The starting design is an 86-residue minibinder, and it has no settled place on its target, subunit C of formylmethanofuran dehydrogenase from Planctomycetia (possibly just one domain of it). Every structure and outcome here is a model's prediction, plausible but untested by experiment.

The target sequence: MTGGTILVDGNAGNETGCTMRRGLIAIGGSAGDMVGFNMIAGTVFVFGECGIRPGAGMRRGTLGLLGPNPPQLLPTFRYASTYQPQVVRLMLRTLRDKGLRLDESLFDAEFDLYHGDLVALGKGEVLFRHSVAV

The starting binder: GPLFKVSRKVVFVKVDDDGTPHEHYVRITREVDEDGDTTIRVRADDDDAASGSALLSVARHLLSHALRGELFSESDPEPKVLDLDN

The predicted pose of the binder on its target:
Amino acid sequence: MTGGTILVDGNAGNETGCTMRRGLIAIGGSAGDMVGFNMIAGTVFVFGECGIRPGAGMRRGTLGLLGPNPPQLLPTFRYASTYQPQVVRLMLRTLRDKGLRLDESLFDAEFDLYHGDLVALGKGEVLFRHSVAV
Amino acid sequence: GPLFKVSRKVVFVKVDDDGTPHEHYVRITREVDEDGDTTIRVRADDDDAASGSALLSVARHLLSHALRGELFSESDPEPKVLDLDN
Repeated sequence: MTGGTILVDGNAGNETGCTMRRGLIAIGGSAGDMVGFNMIAGTVFVFGECGIRPGAGMRRGTLGLLGPNPPQLLPTFRYASTYQPQVVRLMLRTLRDKGLRLDESLFDAEFDLYHGDLVALGKGEVLFRHSVAV
Repeated sequence: GPLFKVSRKVVFVKVDDDGTPHEHYVRITREVDEDGDTTIRVRADDDDAASGSALLSVARHLLSHALRGELFSESDPEPKVLDLDN
């Protein structure tokens, strides 16, 4: 994996992944508001809950907001598809091998993909677990 | 496991609005695997008290320097086993 990895074995604060350009950030617990604020590229996974306005201003990159209670997305994100991306599954295995405690059901889960933020480039990706009740 | 692993305890001091200082003790570990991939692990000594964006900014800064092939652009001692029992 190019760009390297930041692992947090607990919670993180607001603006996790702010202006990120490459690499992977994985938050084992919860994050705050504005995850991925103005993100340029790279990947952020949050396995707990996160706050409001995730992905605000993001241009490219991927936010995996994989906790049990997905946040509401800004209206500038559009649903694209639901699937089980092979690259996400590989990333999850790598994180587990590095000692991050993960919900094992994630390895068989499908994910809802959204594109945004349309106020920027609109080429960012946000993933939620599909099986989570609305 | 990683080919190379260095761990350091870092103290951050945050002052409350009333002027009371709070010390935050976190362990930052740099790991390099056999493919040359670098991981910066951030872990608090006790509960999941990893703090806000400031700590992640430090971790991203450290990762940026490590990916350029140097630690902090400063001369550091050779890696050593620091916290085997912690």

Each variant is built on the best design so far, called the reference, and compared with it. Edits are always in the binder.

What happens when Arg41 goes to Phe in the third strand and Leu67 to Asp in a loop? Neither old residue has a dependable contact. Predicted affinity stays about level, and the start remains the reference. Phe41 rests against the target's Leu7, Asp9, Gly99 and Leu100, while Asp67 finds no lasting partner. Why the ring's contacts bring no gain is unclear.

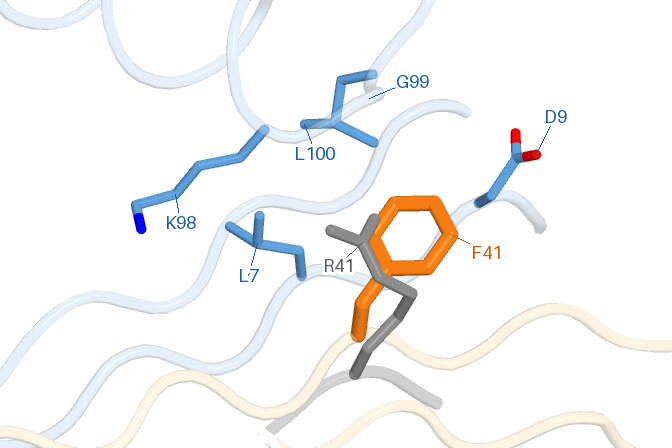
Arg41 to Phe beside target Leu7, Asp9 and Lys98 to Leu100, with the old side chain gray, the new one orange and the target blue. Dashes in these pictures mark polar contacts in a single prediction; a bond that most other predictions lack is treated as absent in the text.

How about Arg43 to Tyr in the third strand, with Ser51 to Gly in the first helix? Again there are no defined contacts to begin with. Predicted affinity falls and the edits are dropped. The binder still lacks a reliable placement, so contacts offer no explanation.

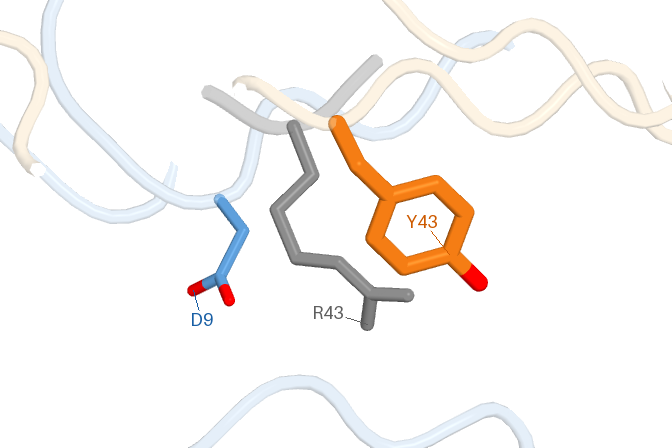
Arg43 to Tyr near target Asp9.

What does Thr38 to Val do by itself? This third-strand threonine has no established partner. Predicted affinity rises, making this the new reference. The binder now docks, with Val38 forming a backbone hydrogen bond to the target's Thr5. Since the side chain takes no part in that bond, valine probably helps by steadying the strand for pairing.

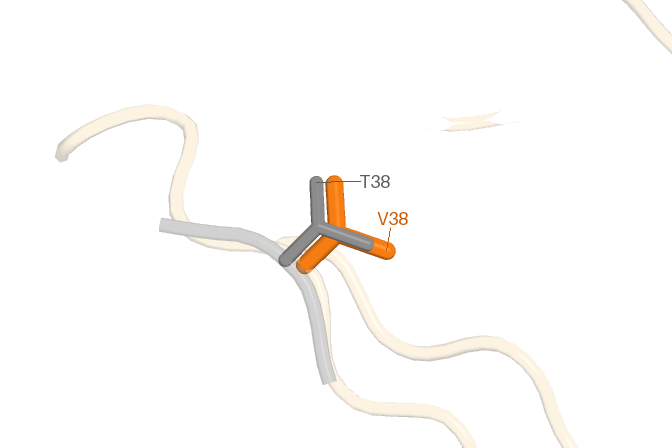
Thr38 to Val, with no target residue near enough to draw.

What comes of combining Val11 to Leu, Leu56 to Thr and Ala59 to Ile? Val11, in the first strand, makes no lasting target contact. On the helix, Leu56 touches the target's Thr16 and Ala59 its Ile6. The combination raises predicted affinity and is carried forward.

The binder shifts. Thr56 hydrogen-bonds to the target's Thr16 and Gly13 backbone, Ile59 reaches the target's Ile6, Val8 and Ile25, and Leu11 stays out of the interface. The binder's Gly52 gains a backbone bond to Gly13 and its Leu62 meets Ile6, while its Val42, Asp47 and Arg60 lose contacts. A hydroxyl facing a polar loop and a larger hydrophobe on a greasy patch both make sense, though neither is tested alone.

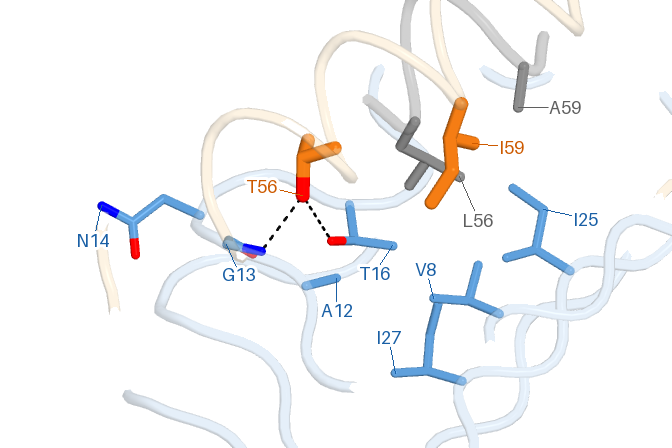
Leu56 to Thr and Ala59 to Ile among target Val8, Gly13, Thr16, Ile25 and Ile27.

Where do Thr56 to Asn and Leu67 to Met lead? Thr56 bonds to the target's Gly13 and Thr16, and Leu67 has no steady partner. Predicted affinity falls sharply, so the reference stands. The model can no longer place the binder with confidence. Asparagine may not reproduce threonine's bonding geometry, although Met67 could also contribute.

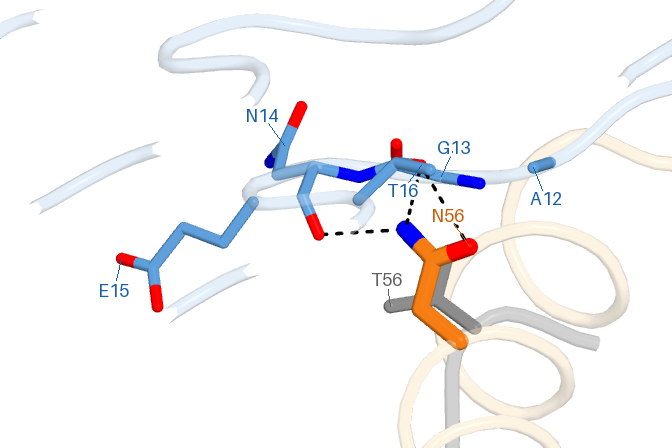
Thr56 to Asn beside the target loop from Ala12 to Thr16.

And Ile40 to Thr together with Thr56 to Asp? Ile40 pairs through its backbone with the target's Thr5 and Leu7, while Thr56 holds the loop as before. There is a large fall in predicted affinity, and neither edit is kept. Defined docking disappears. Aspartate cannot donate a hydrogen bond as threonine does, and a polar residue at 40 may unsettle the strand.

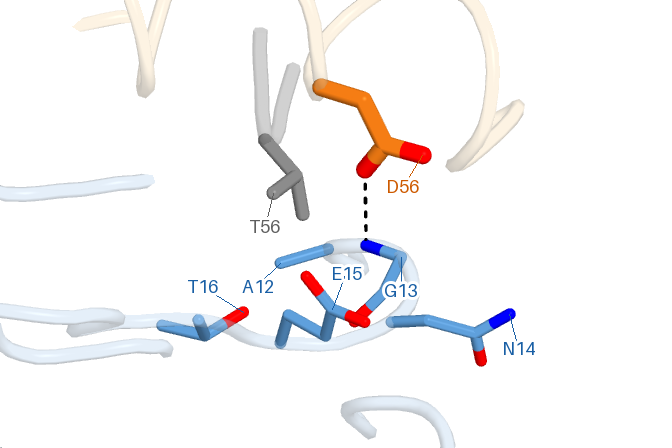
Thr56 to Asp beside target Ala12 to Thr16.

What is the effect of Ser53 to Gln? This helix serine only grazes the target's Gly13. Predicted affinity rises, and the variant takes over as reference. Gln53 lies against the target's Gly13 and Asn14 and hydrogen-bonds to the Asn14 backbone, apparently spanning a gap too wide for serine. The binder's Thr56 also settles against Thr16, though its Arg41 loses a salt bridge to the target's Asp9.

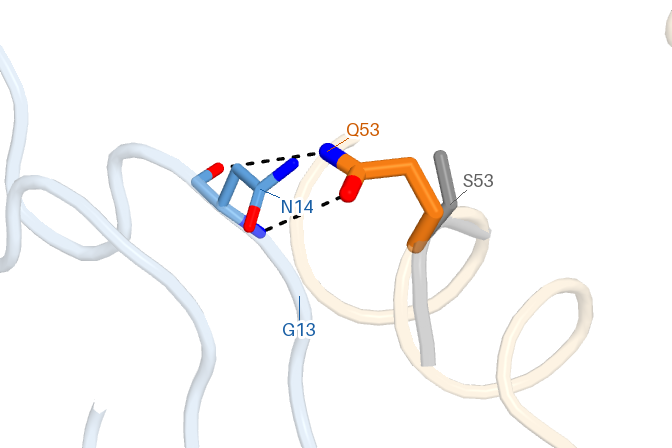
Ser53 to Gln with target Gly13 and Asn14.

How does the binder respond to Arg43 to Glu, Gln53 to Met and Leu62 to Glu? The old residues touch the target's Asp9, its Gly13 and Asn14, and its Ile6, respectively. Predicted affinity falls steeply and all three are discarded. No trustworthy pose remains. Each is suspect: Glu43 brings like charge toward Asp9, Met53 lacks the bonding amide, and Glu62 puts charge against a hydrophobe.

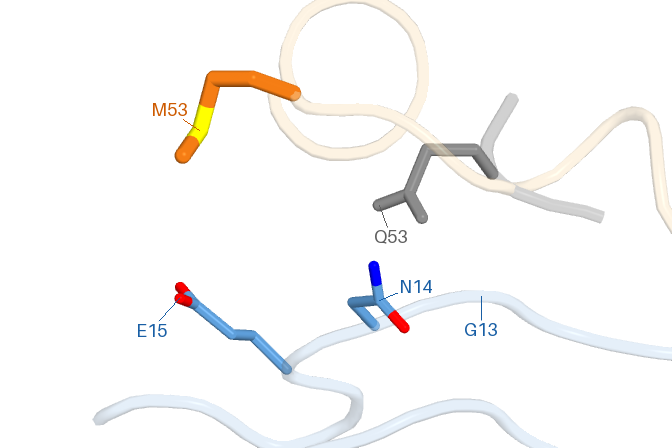
Gln53 to Met, overlaid on the reference pose, near target Gly13, Asn14 and Glu15.

What if Arg41 goes to Tyr? The arginine leans on the target's Leu7 and bonds to the backbone of its Lys98. Predicted affinity hardly moves, and the reference is unchanged. Tyr41 preserves both interactions and also packs against Lys98, while the binder's Leu63 reaches the target's Met20. A long side chain with a donor at its tip seems to serve in either form.

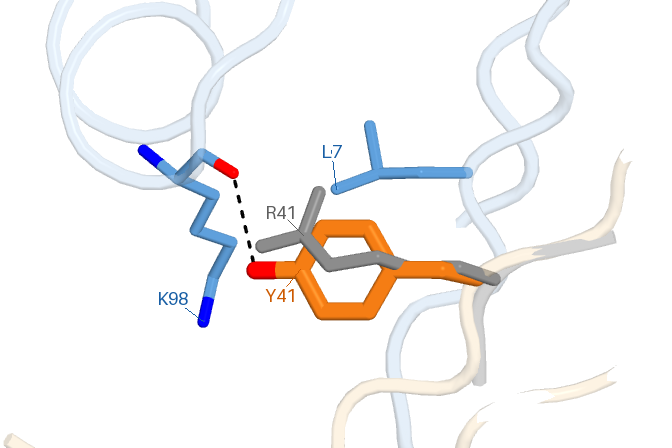
Arg41 to Tyr with target Leu7 and Lys98.

What follows from Leu55 to Arg and Leu62 to Ser, both on the helix? Leu55 brushes the target's Val8 and Asn11, and Leu62 sits on its Ile6. A steep fall in predicted affinity rules the pair out. The docking becomes uncertain, plausibly because the helix loses hydrophobic surface that serves the interface or its own fold.

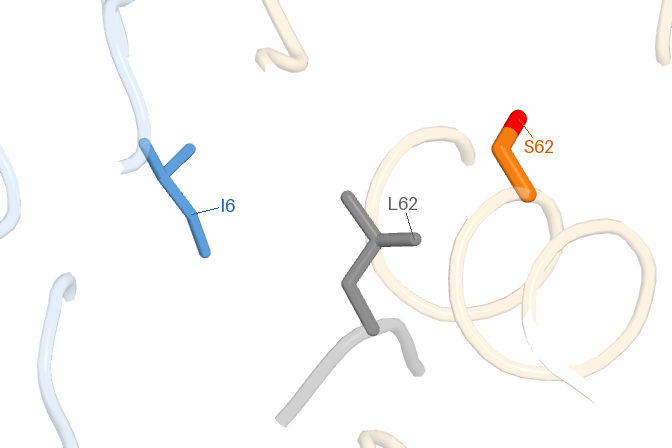
Leu62 to Ser, overlaid on the reference pose, beside target Ile6.

How do Arg43 to Gln and Leu55 to Asn fare? Arg43 lies against the target's Asp9, and Leu55 has only its light touch on Val8 and Asn11. Predicted affinity falls a long way, leaving the reference in place. This variant has no dependable pose either. Removing positive charge near Asp9 may matter, as may asparagine's poor fit to a helix.

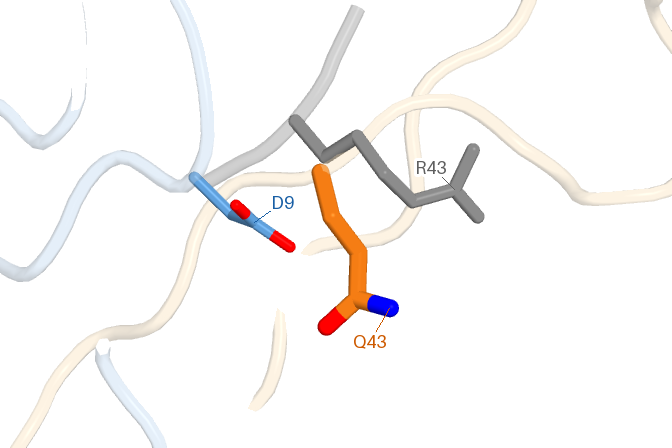
Arg43 to Gln near target Asp9.

What about Arg41 to Met with Ile59 to Val? Arg41 contacts the target's Leu7 and Lys98 backbone, and Ile59 covers its Ile6, Val8 and Ile25. Predicted affinity falls heavily, and the edits are set aside. Met41 touches Leu7 and Gly99 without the hydrogen bond, and Val59 touches Val8 and Ala12. The binder shifts, gaining an Arg43 salt bridge to the target's Asp9 and Thr56 contacts with its Asn11 and Ala12, but Gly52 and Gln53 lose their bonds to the loop. Valine may be too short to keep the helix seated.

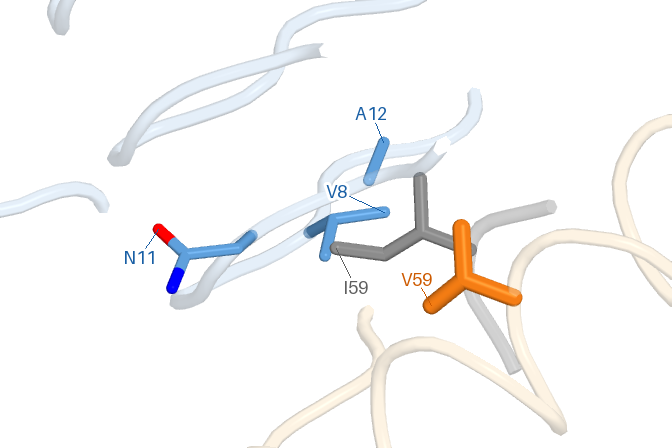
Ile59 to Val, with the old binder overlaid on the new pose, near target Val8, Asn11 and Ala12.

What does swapping Ile40 to Val and Val42 to Ile bring? Both pair through their backbones, Ile40 with the target's Thr5 and Leu7, and Val42 with its Leu7 and Asp9. Predicted affinity rises, and this becomes the reference. The pairing holds, Ile42 adds packing on the target's Val8, and the binder's Arg41 regains its salt bridge to Asp9. The swap probably moves bulk to where the target can use it.

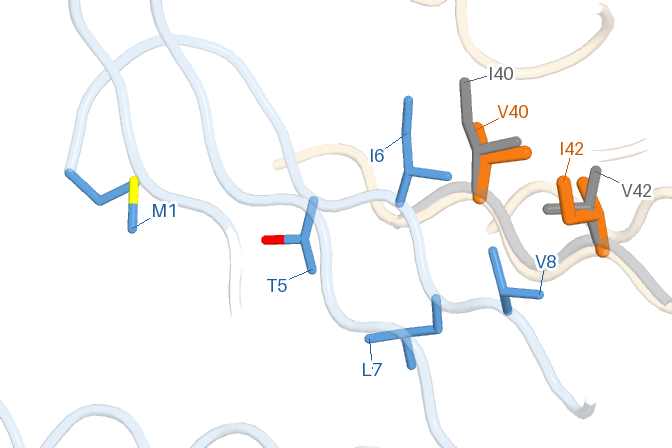
Ile40 to Val and Val42 to Ile along target Thr5 to Val8.

What results from Gly52 to Asn and Leu63 to Met on the helix? Gly52 has a backbone bond to the target's Gly13, and Leu63 rests on its Ile6. Predicted affinity falls, so the reference stays. Asn52 keeps that bond and touches the target's Asn11 and Ala12, while Met63 moves to its Met20. Despite some gains elsewhere, the binder's Ile42 loses its Val8 packing and its backbone bond to Asp9, suggesting that the new helix contacts cost some strand pairing.

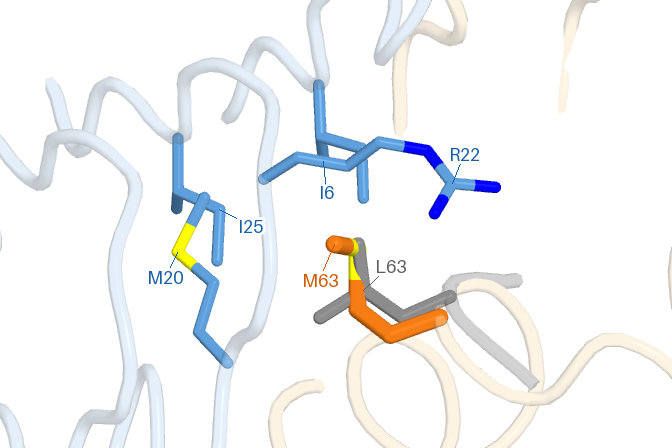
Leu63 to Met among target Ile6, Met20, Arg22 and Ile25.

How do Arg41 to Phe, Arg43 to His and Leu67 to Asn play out together? Arg41 engages the target's Leu7, Asp9 and Lys98 backbone, Arg43 touches Asp9, and Leu67 now lies on the target's Gly4 and Ile6. The fall in predicted affinity is large, and none is retained. Phe41 packs on Leu7, Asp9 and Gly99, His43 bonds to Asp9, and Asn67 bonds to the target's Arg21 and Arg22. These contacts apparently cannot make up for losing Arg41's polar bonds and some of the packing by the binder's Gln53 and Thr56.

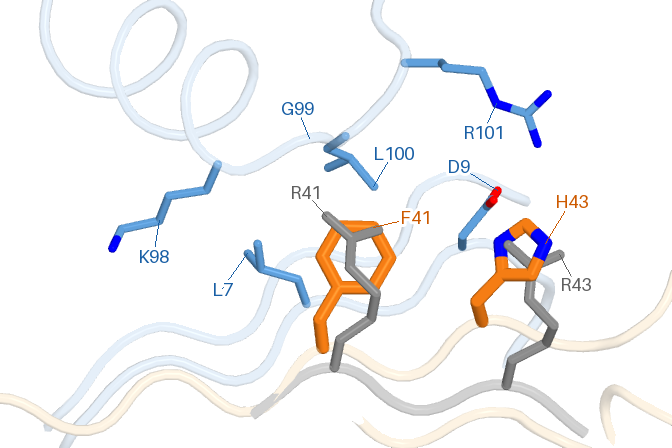
Arg41 to Phe and Arg43 to His near target Leu7, Asp9 and Lys98 to Arg101.

What happens with Ser7 to Glu, Glu31 to Thr and Gly52 to Asn? The binder's Ser7 and Glu31, in its first and second strands, have no steady target contact, while Gly52 bonds to the target's Gly13. Predicted affinity falls markedly and the reference holds. The binder shifts, none of the new residues keeps a target contact, and Gln53 lets go of the target's Gly13 and Asn14. Both variants carrying Asn52 lose ground, hinting that glycine suits this close approach, though the edit is never isolated.

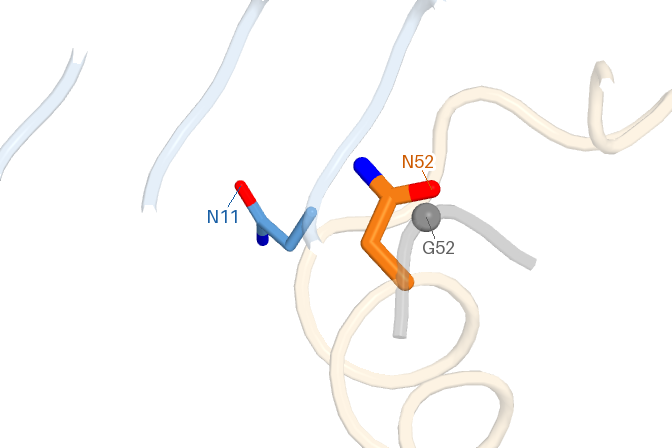
Gly52 to Asn, with the old binder overlaid on the new pose, near target Asn11.

The best design overall carries Val11 to Leu, Thr38 to Val, Ile40 to Val, Val42 to Ile, Ser53 to Gln, Leu56 to Thr and Ala59 to Ile. Its predicted affinity is far above the start's, and its modelled interface is confident.

Its sequence: GPLFKVSRKVLFVKVDDDGTPHEHYVRITREVDEDGDVTVRIRADDDDAASGQALTSVIRHLLSHALRGELFSESDPEPKVLDLDN

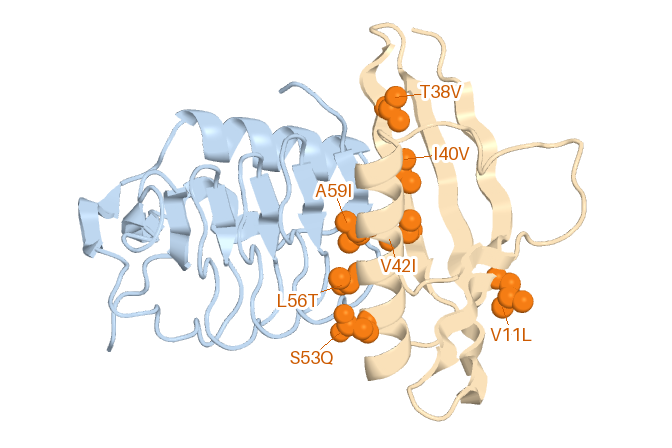
The final complex, with the target pale blue, the binder pale orange and side chains that differ from the start as orange spheres.

The predictions favor a binder that pairs a strand with the target's Thr5 to Asp9, using branched hydrophobes at binder positions 38, 40 and 42. Position 41 suits a long hydrogen-bond donor that reaches the target's Lys98 backbone, either arginine or tyrosine, and arginine is the safest choice at 43, beside the target's Asp9.

On the helix, they favor Gly52, Gln53 and Thr56 against the target's Gly13 to Thr16 loop. Ile59 covers the target's Ile6, Val8 and Ile25, with the binder's Leu62, Leu63 and Leu67 gathered around Ile6. The changes to avoid, all judged from combined edits, are polar or charged residues at 40, 55 and 62, an acid at 43, asparagine at 52, asparagine or aspartate at 56, and a shorter side chain at 59.